# Editing a nanobody against a bacterial ABM domain protein

The target is a bacterial protein containing an ABM domain, and the binder is a nanobody (VHH) of 112 residues.

Target sequence: MHTVIRHYSGAGASELAGQISAQAEGVEAGIRSVPGVISYALVKTVDGCISITVCEDKVGADQSVKAAAEFVRDKCTAQASPPVVSEGETVIHFIT

Starting nanobody: EVQLVESGGGLVQAGGSLRLSCVASGIIDDDDAVAWYRQPPGNERDWVATIFGDITLYADSVKGRFTVSRDNAKNTLYLQMNSLEPEDTATYYCWDSERRIWGQGTLVTVSS

Modelled complex:
Amino acid sequence: MHTVIRHYSGAGASELAGQISAQAEGVEAGIRSVPGVISYALVKTVDGCISITVCEDKVGADQSVKAAAEFVRDKCTAQASPPVVSEGETVIHFIT
Amino acid sequence: EVQLVESGGGLVQAGGSLRLSCVASGIIDDDDAVAWYRQPPGNERDWVATIFGDITLYADSVKGRFTVSRDNAKNTLYLQMNSLEPEDTATYYCWDSERRIWGQGTLVTVSS
């Protein structure tokens, strides 16, 4: 089980977050296309956004990152820095 | 238990067209994202296209040539493949995101 966090911040990130939020169903469609994704959250922050993706393994995580990057490239126009990516082994994951 | 069955594969010459079908044995609604994947011989499965409600997404390699669609009355998803190239040779699978299930696959062979 592997978790990937993508954090958009800095110049242009607030505009990008607005564009992503306005197209949330398109983001959902892209992430749902990835078989290895277990759960997904897209968080609008005060100055950008964060995505949190939990996957079965690193392969699913890498596919989810590619899907997200392609969505931003194809559907967004904001000029923002690439996201800061944090990833690692998922130690605890549950839903109540 | 829902199952997915792909059909419509076959041998076609380069430049030709095929229409693939993915039939579900249960109800697939607009809240379910369904994707087409393909696995070229000796390679990993690659994403091709997705339909989710009214939203369609395509891989760069198939944009403008392939069209995904849905017929909810028939619980059927379609992949229209035009301008086929030898590089499109693969086994094509459908994937249902909500149920996390694959179909059995249908072979497409594109000859030069």
């Amino acid at each position: 089980m592997h978790t990937v966090i993508r954090h958009y911040s800095g110049a242009g990130a607030s505009e990008l977050a607005g564009q992503i939020s306005a197209q949330a169903e398109g983001v959902e469609a892209g992430i749902r296309s990835v078989p290895g994704v277990i759960s997904y959250a897209l968080v609008k922050t005060v100055d950008g956004c964060i995505s949190i993706t939990v996957c079965e393994d690193k392969v699913g995580a890498d596919q989810s990152v590619k899907a997200a990057a392609e969505f931003v490239r194809d559907k967004c126009t904001a000029q923002a820095s690439p996201p800061v990516v944090s990833e690692g082994e998922t130690v605890i994951h549950f839903i109540t | 238990e829902v199952q997915l069955v792909e059909s419509g594969g076959g041998l076609v010459q380069a430049g030709g067209s095929l229409r693939l079908s993915c039939v579900a044995s249960g109800i697939i609604d607009d809240d379910d994202a369904v994707a087409w994947y393909r696995q070229p011989p000796g390679n990993e499965r690659d994403w091709v296209a997705t339909i989710f409600g009214d939203i369609t997404l395509y891989a760069d390699s198939v944009k403008g040539r392939f069209t995904v669609s849905r017929d909810n009355a028939k619980n059927t998803l379609y992949l229209q493949m035009n301008s086929l190239e030898p590089e499109d040779t693969a086994t094509y699978y459908c994937w249902d995101s909500e149920r996390r299930i694959w179909g059995q696959g249908t072979l497409v062979t594109v000859s030069s």

The site on the target comprises a helical stretch from E25 to S33, the loop from V34 to V37, the loop residue E56, and a second helical patch with E70, R73, D74 and K75. Numbering runs sequentially along each chain and follows no antibody scheme.

All structures and outcomes here are computed: a prediction decides each verdict, and nothing is measured in an assay. Each variant is made from the current lead, the best design so far, and compared with it. Edits always refer to the nanobody.

## 1. R100N

Does R100N improve predicted binding over the starting design? No, predicted binding declines sharply.

In CDR3, R100 hydrogen-bonds to the backbone of the target's P35 and V37 and forms a salt bridge with its E56. The shorter, neutral asparagine makes no steady contact. Arginine's reach and positive charge appear to suit this meeting of exposed backbone and an acidic side chain.

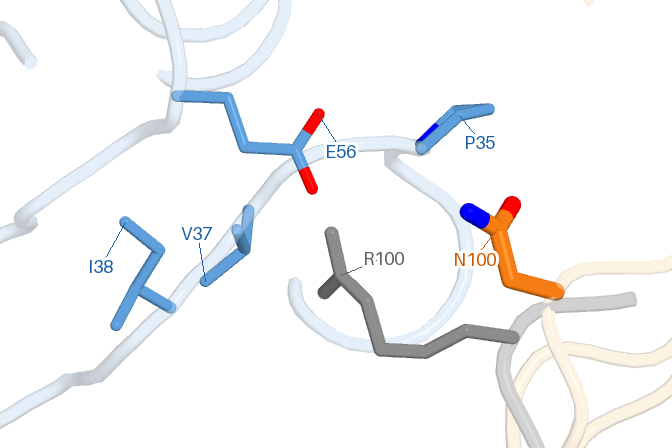
R100N beside target P35, V37 and E56, with the old side chain in gray, the new one in orange and target residues in blue. These views use one predicted model apiece and draw its polar contacts as dashes; the text follows the consensus of the predictions, so the two can differ.

## 2. I55T/S97L/R100I

How should I55T/S97L/R100I rank against the current lead in predicted binding? Far below it.

In the lead, I55 of CDR2 rests on target E25, G26 and A29, and S97 of CDR3 lies against target R32. The variant has no reliable placement, so its contacts cannot be read. Isoleucine cannot supply the polar bonds of R100, a plausible cause, but the other edits may contribute.

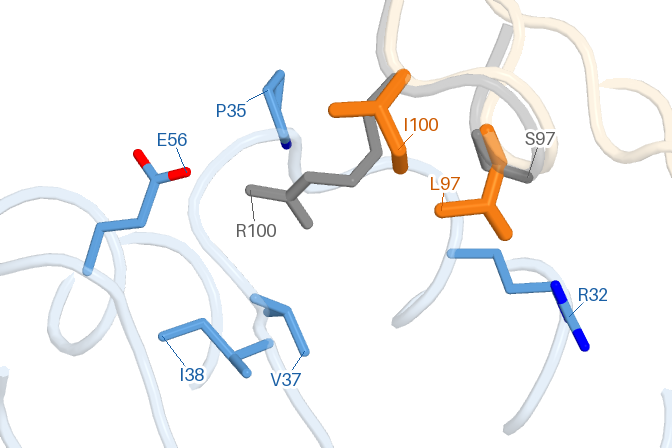
R100I and S97L near target R32, P35, V37 and E56, with the variant overlaid on the earlier design's pose.

## 3. D31L/I55V

How is predicted binding affected by D31L/I55V? Negatively.

D31 in CDR1 only grazes target R32, and leucine there finds no steady partner. At position 55, the smaller valine keeps target E25 and A29 but loses G26. Either an unpartnered hydrophobic side chain or the thinner packing could be responsible; this pair cannot separate them.

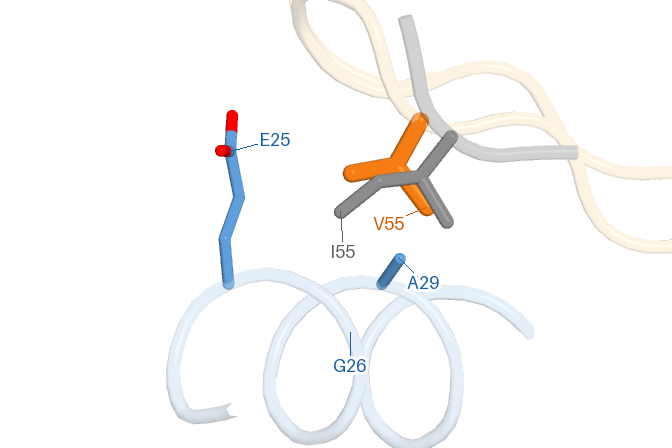
I55V beside target E25, G26 and A29.

## 4. F52Y/G53K

Does F52Y/G53K lose or gain predicted affinity? It gains, and becomes the current lead.

F52 in CDR2 lies against target E28, A29 and R32. Tyrosine preserves that packing and adds hydrogen bonds to E28 and R32. Next door, lysine replaces a glycine with no steady contact and forms a salt bridge with target E25. The nanobody's W95 also picks up target S33. Both edits complement the charged helix face, though neither is tested alone.

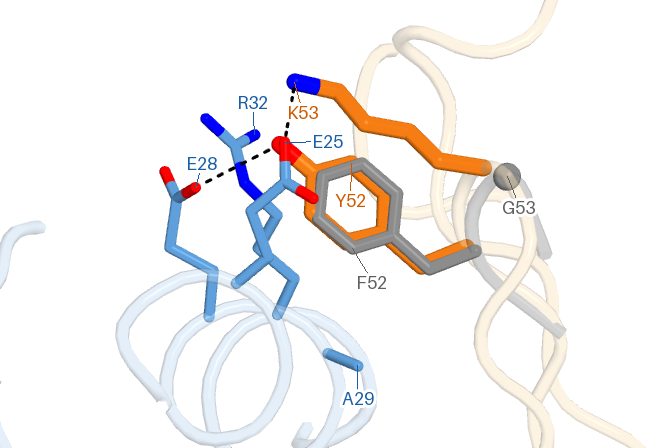
F52Y and G53K with target E25, E28, A29 and R32.

## 5. W95M

Would W95M leave predicted binding unaffected? No, it is expected to drop.

W95 in CDR3 covers target S33 and P35, whereas methionine reaches only P35. The nanobody's R100 also loses its hydrogen bond to the P35 backbone. New bonds from nanobody S97 and E98 to target R32 do not compensate. A broad, rigid ring probably fits this junction of helix and loop better than a flexible chain.

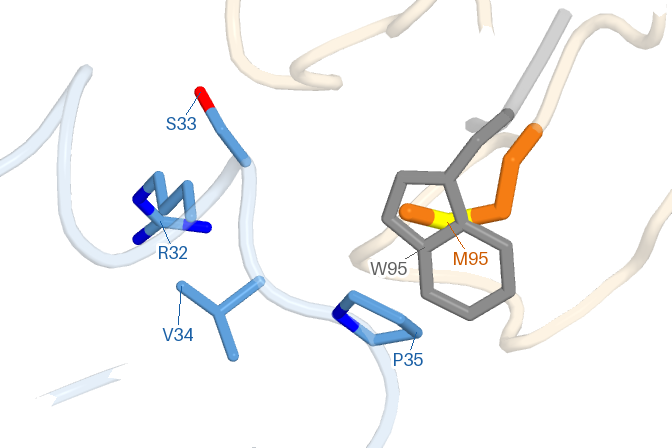
W95M beside target R32, S33, V34 and P35.

## 6. Y52I

For predicted binding, is Y52I an upgrade or a downgrade? A large downgrade.

Isoleucine touches only target A29, giving up tyrosine's packing and hydrogen bonds with E28 and R32. The salt bridge from nanobody K53 to target E25 disappears too. Branching close to the backbone may leave isoleucine poorly shaped to lie along this helix.

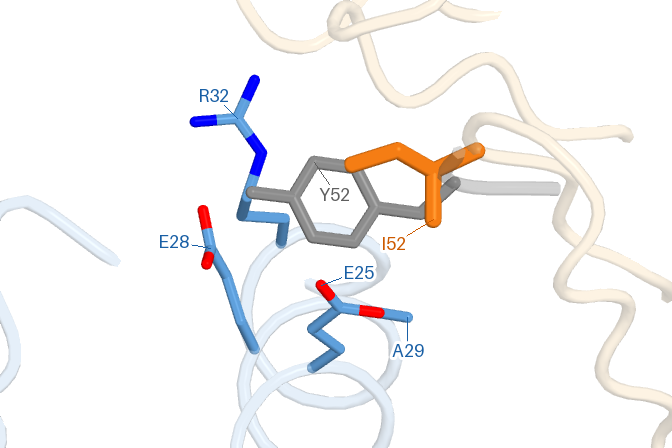
Y52I with target E25, E28, A29 and R32.

## 7. W95N/R100K

Is predicted binding improved in the W95N/R100K version? No, it falls steeply.

Asparagine scarcely reaches target S33 and P35. Lysine keeps a salt bridge to target E56 but lacks arginine's hydrogen bonds to the P35 and V37 backbone. Keeping the positive charge does not rescue this pair, although the loss cannot be divided between the edits.

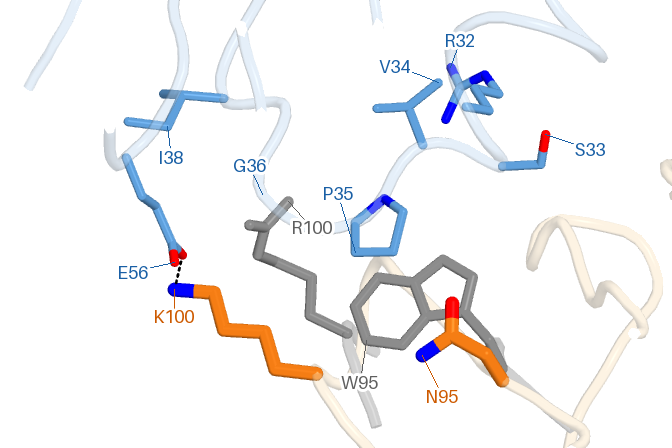
R100K and W95N near target S33, P35 and E56.

## 8. Y52L

Where does Y52L rank in predicted binding? About level with the current lead, which stays in place.

Leucine packs against target E28 and A29 without tyrosine's hydrogen bonds, while nanobody S97 and the backbone of D31 gain hydrogen bonds to target R32. Unlike isoleucine, it preserves the E28 contact and the neighbouring K53 salt bridge. Position 52 therefore seems to depend on shape, with an aromatic ring being optional.

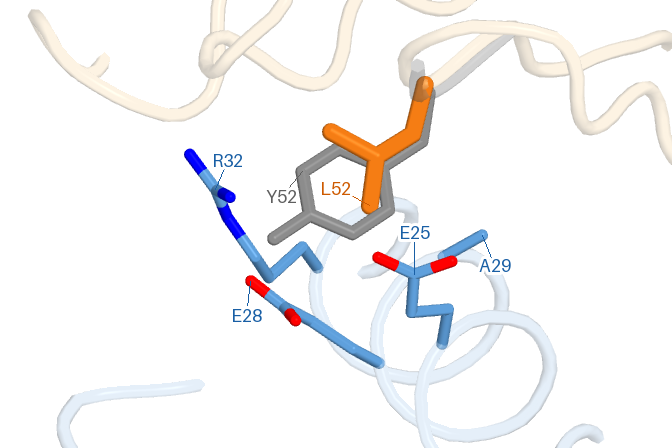
Y52L with target E25, E28, A29 and R32.

## 9. I55V

What does I55V do to predicted binding? It improves it, and the variant becomes the current lead.

Valine covers target E25, G26 and A29 just as isoleucine does, and nanobody Y52 and K53 now also pack against E25. The smaller side chain may let CDR2 settle closer to the helix. This casts suspicion on D31L in variant 3, although that variant lacks Y52 and K53, so the comparison is imperfect.

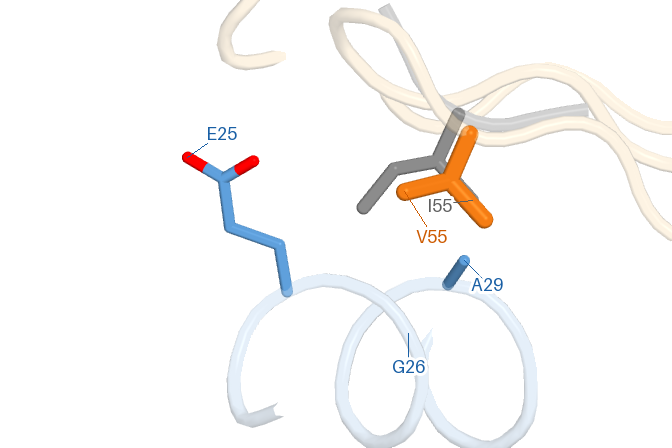
I55V against target E25, G26 and A29.

## 10. R99H

Is predicted affinity lost or gained with R99H? Neither, and the edit is not carried forward.

Neither arginine nor histidine makes steady target contact at this CDR3 position. Although it adjoins R100, its charge appears to add little to the interface.

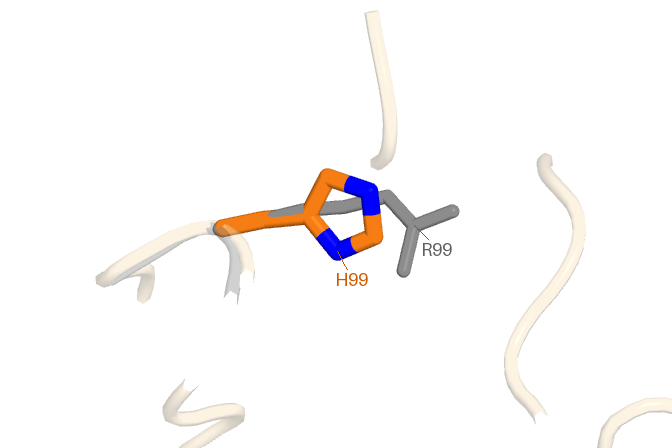
R99H, with no target residue near enough to be drawn.

## 11. R100N

Is it true that R100N leaves the current lead's predicted binding unchanged? No, it drops.

As in variant 1, asparagine loses the salt bridge to target E56 and the hydrogen bonds to the P35 and V37 backbone. Nanobody E98 gains a salt bridge to target R32, but neither this nor the revised CDR2 makes up the loss.

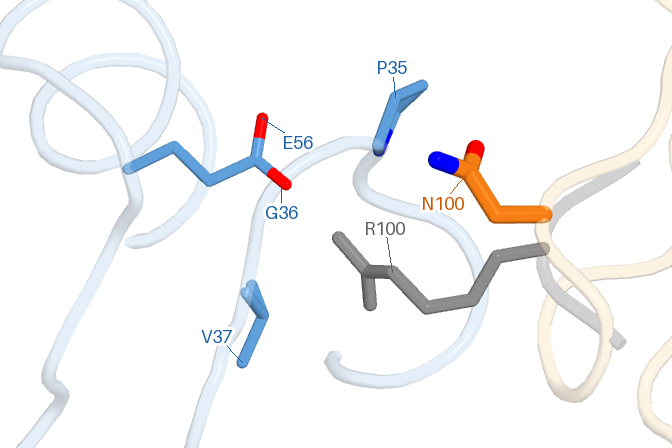
R100N near target P35, G36, V37 and E56.

## 12. D30E

Is D30E a predicted upgrade or downgrade? Neither; it is a sideways move, and the lead stands.

This CDR1 edit lengthens the side chain while keeping its charge, and neither form steadily touches the target. A salt bridge appears between nanobody E98 and target R32 without an evident benefit.

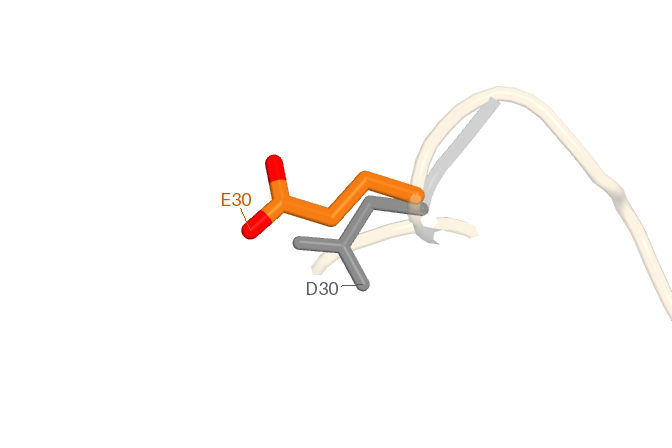
D30E, with no target residue in drawing range.

## 13. Y52S/S97F

Does Y52S/S97F improve on the lead's predicted binding? No, it does far worse.

No dependable complex is predicted. Serine is probably too small to replace Y52 across target E25, E28, A29 and R32, and phenylalanine may crowd the spot where S97 meets R32. Either could unseat the nanobody.

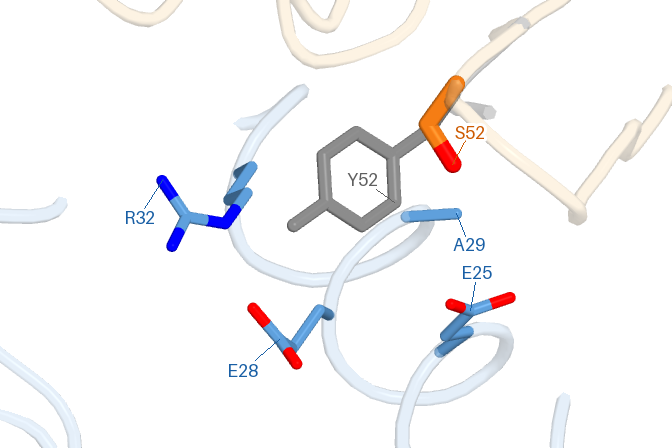
Y52S superimposed on the earlier design's pose, beside target E25, E28, A29 and R32.

## 14. V55I/L57I/S97L

How does V55I/L57I/S97L rank in predicted binding? Well below the current lead, by a large margin.

The edits undo the valine gain, reshape the CDR2 residue resting on target A29, and add bulk beside target R32. The resulting pose is too uncertain to interpret. Earlier designs dock with I55, so suspicion falls more on L57I, S97L or the combination.

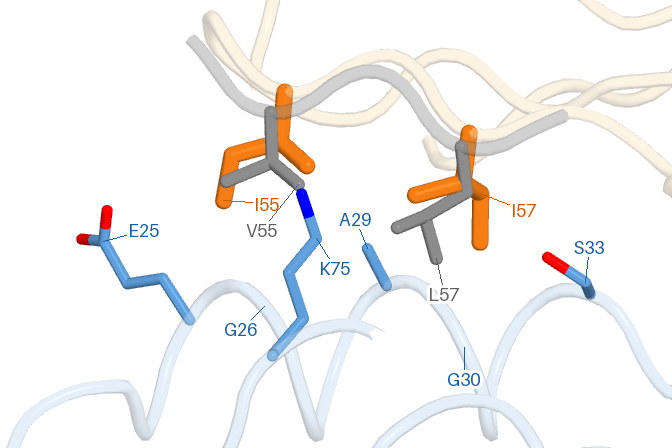
V55I and L57I near target E25, G26, A29 and S33.

## 15. D31Y/Y52N

How does predicted binding respond to D31Y/Y52N? Very negatively.

The variant finds no convincing position on the target. Asparagine removes much of the surface that Y52 lays on the helix, while tyrosine adds a large ring where D31 just brushes target R32. Lost packing is a reasonable explanation, but it is not isolated.

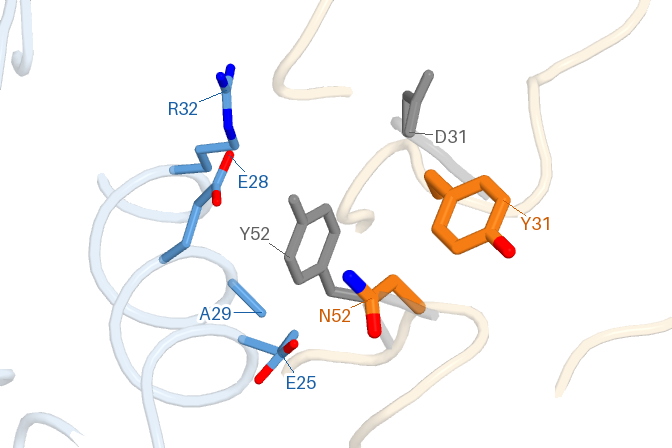
Y52N and D31Y near target E25, E28, A29 and R32.

## 16. D31F/Y52W/R100S

Does D31F/Y52W/R100S gain or lose predicted affinity? It loses heavily.

The docking is unreliable here too. Serine cannot match the reach of R100 to the target loop and E56, which could account for much of the loss. That leaves little to conclude about the larger side chains at positions 31 and 52.

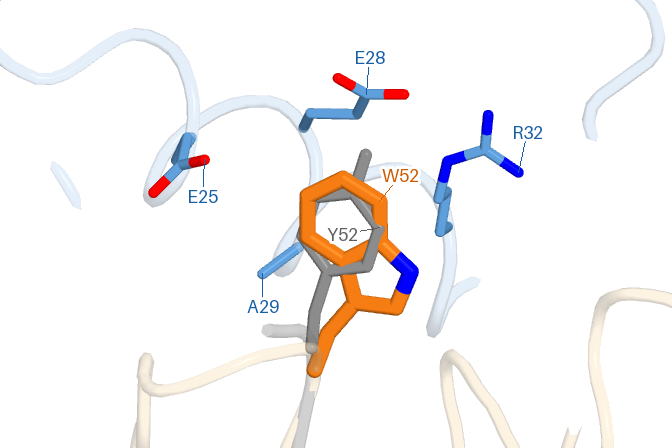
Y52W beside target E25, E28, A29 and R32.

## 17. T50I/V55L/R100N

Would predicted binding be unaffected by T50I/V55L/R100N? No, it would fall drastically.

T50 in CDR2 packs against and hydrogen-bonds to target S33, and isoleucine lacks the hydroxyl for that bond. Leucine enlarges position 55, and R100N is already unfavorable alone. With no trustworthy pose, the separate costs remain unknown.

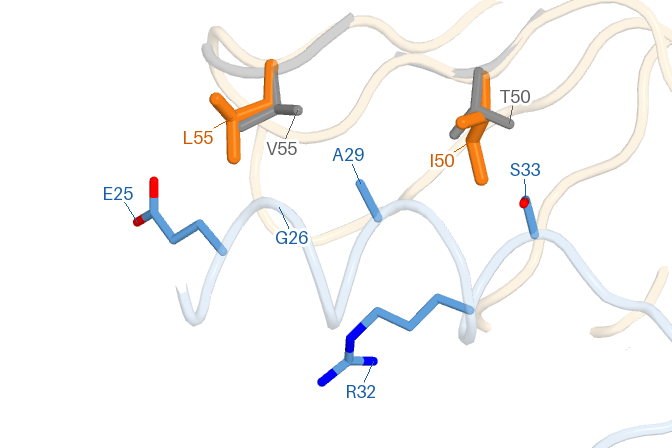
V55L and T50I near target E25, A29 and S33, with the variant placed on the earlier design's pose.

## 18. D29I/D31N/D54S

In predicted binding, is D29I/D31N/D54S an upgrade or a downgrade? An upgrade, and it becomes the current lead.

In CDR1, position 29 stays out of steady contact and position 31 gives up its faint touch on target R32. In CDR2, the new S54 just brushes target E25. These contacts do not explain the gain. Removing negative charge may ease the approach to target E25 and E28, but no single edit can be credited.

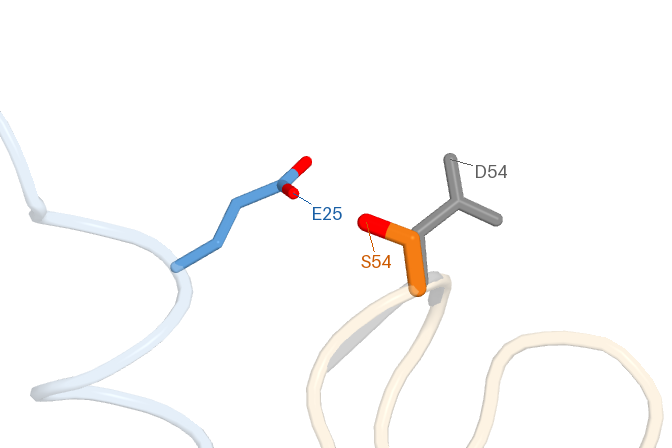
D54S beside target E25.

## 19. A33G/A35L

Has predicted binding improved with A33G/A35L? No, it has declined greatly.

In CDR1, glycine nearly loses the contact that A33 makes with target R32, while leucine at 35 now presses on target R32 and S33. Nanobody T50 stops packing on S33, Y52 leaves target E25, and K53 switches its salt bridge from E25 to target E28. The pair seems to shift the helix out of its favored fit.

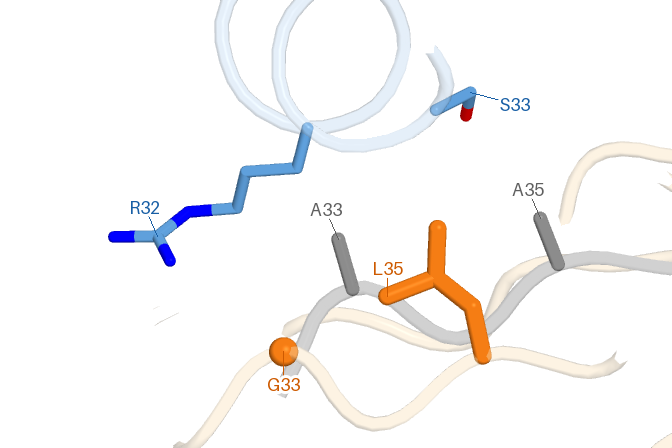
A35L and A33G against target R32 and S33.

## What this target wants from a binder

The best design is variant 18, carrying D29I/D31N/F52Y/G53K/D54S/I55V. Its predicted binding is far better than that of the start, and its interface is modelled with confidence.

Final nanobody: EVQLVESGGGLVQAGGSLRLSCVASGIIIDNDAVAWYRQPPGNERDWVATIYKSVTLYADSVKGRFTVSRDNAKNTLYLQMNSLEPEDTATYYCWDSERRIWGQGTLVTVSS

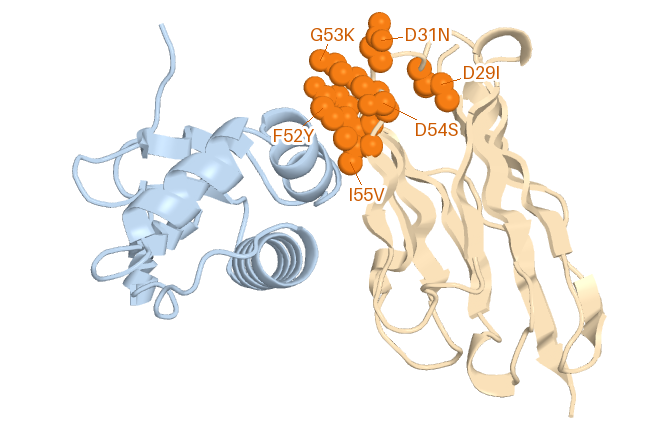
The whole final complex, with the target in pale blue, the nanobody in pale orange and side chains that differ from the start as orange spheres.

At the target loop, the predictions favor arginine at nanobody position 100, which joins the P35 and V37 backbone to the charge of E56. They also favor tryptophan at 95, covering target S33 and P35. The framework residues Y37 and W102 pack on that same proline, though neither is varied here.

Along the target helix, they favor tyrosine at 52, with leucine about equal, a lysine at 53 paired with target E25, and a compact valine at 55. Nanobody L57 rests on target A29, T50 bonds to target S33, and the small A33 and S97 sit against target R32; these are changed only in combinations, so their individual needs are less certain. The untested framework residues D60 and K63 form salt bridges with target R73 and D74.

The predictions argue against asparagine at 100, methionine at 95 and isoleucine at 52. More tentatively, they discourage small polar residues at 52 and added bulk at 35 or 97. They tolerate the swaps tried at 30 and 99, and favor replacing the aspartates at 29, 31 and 54 as a group.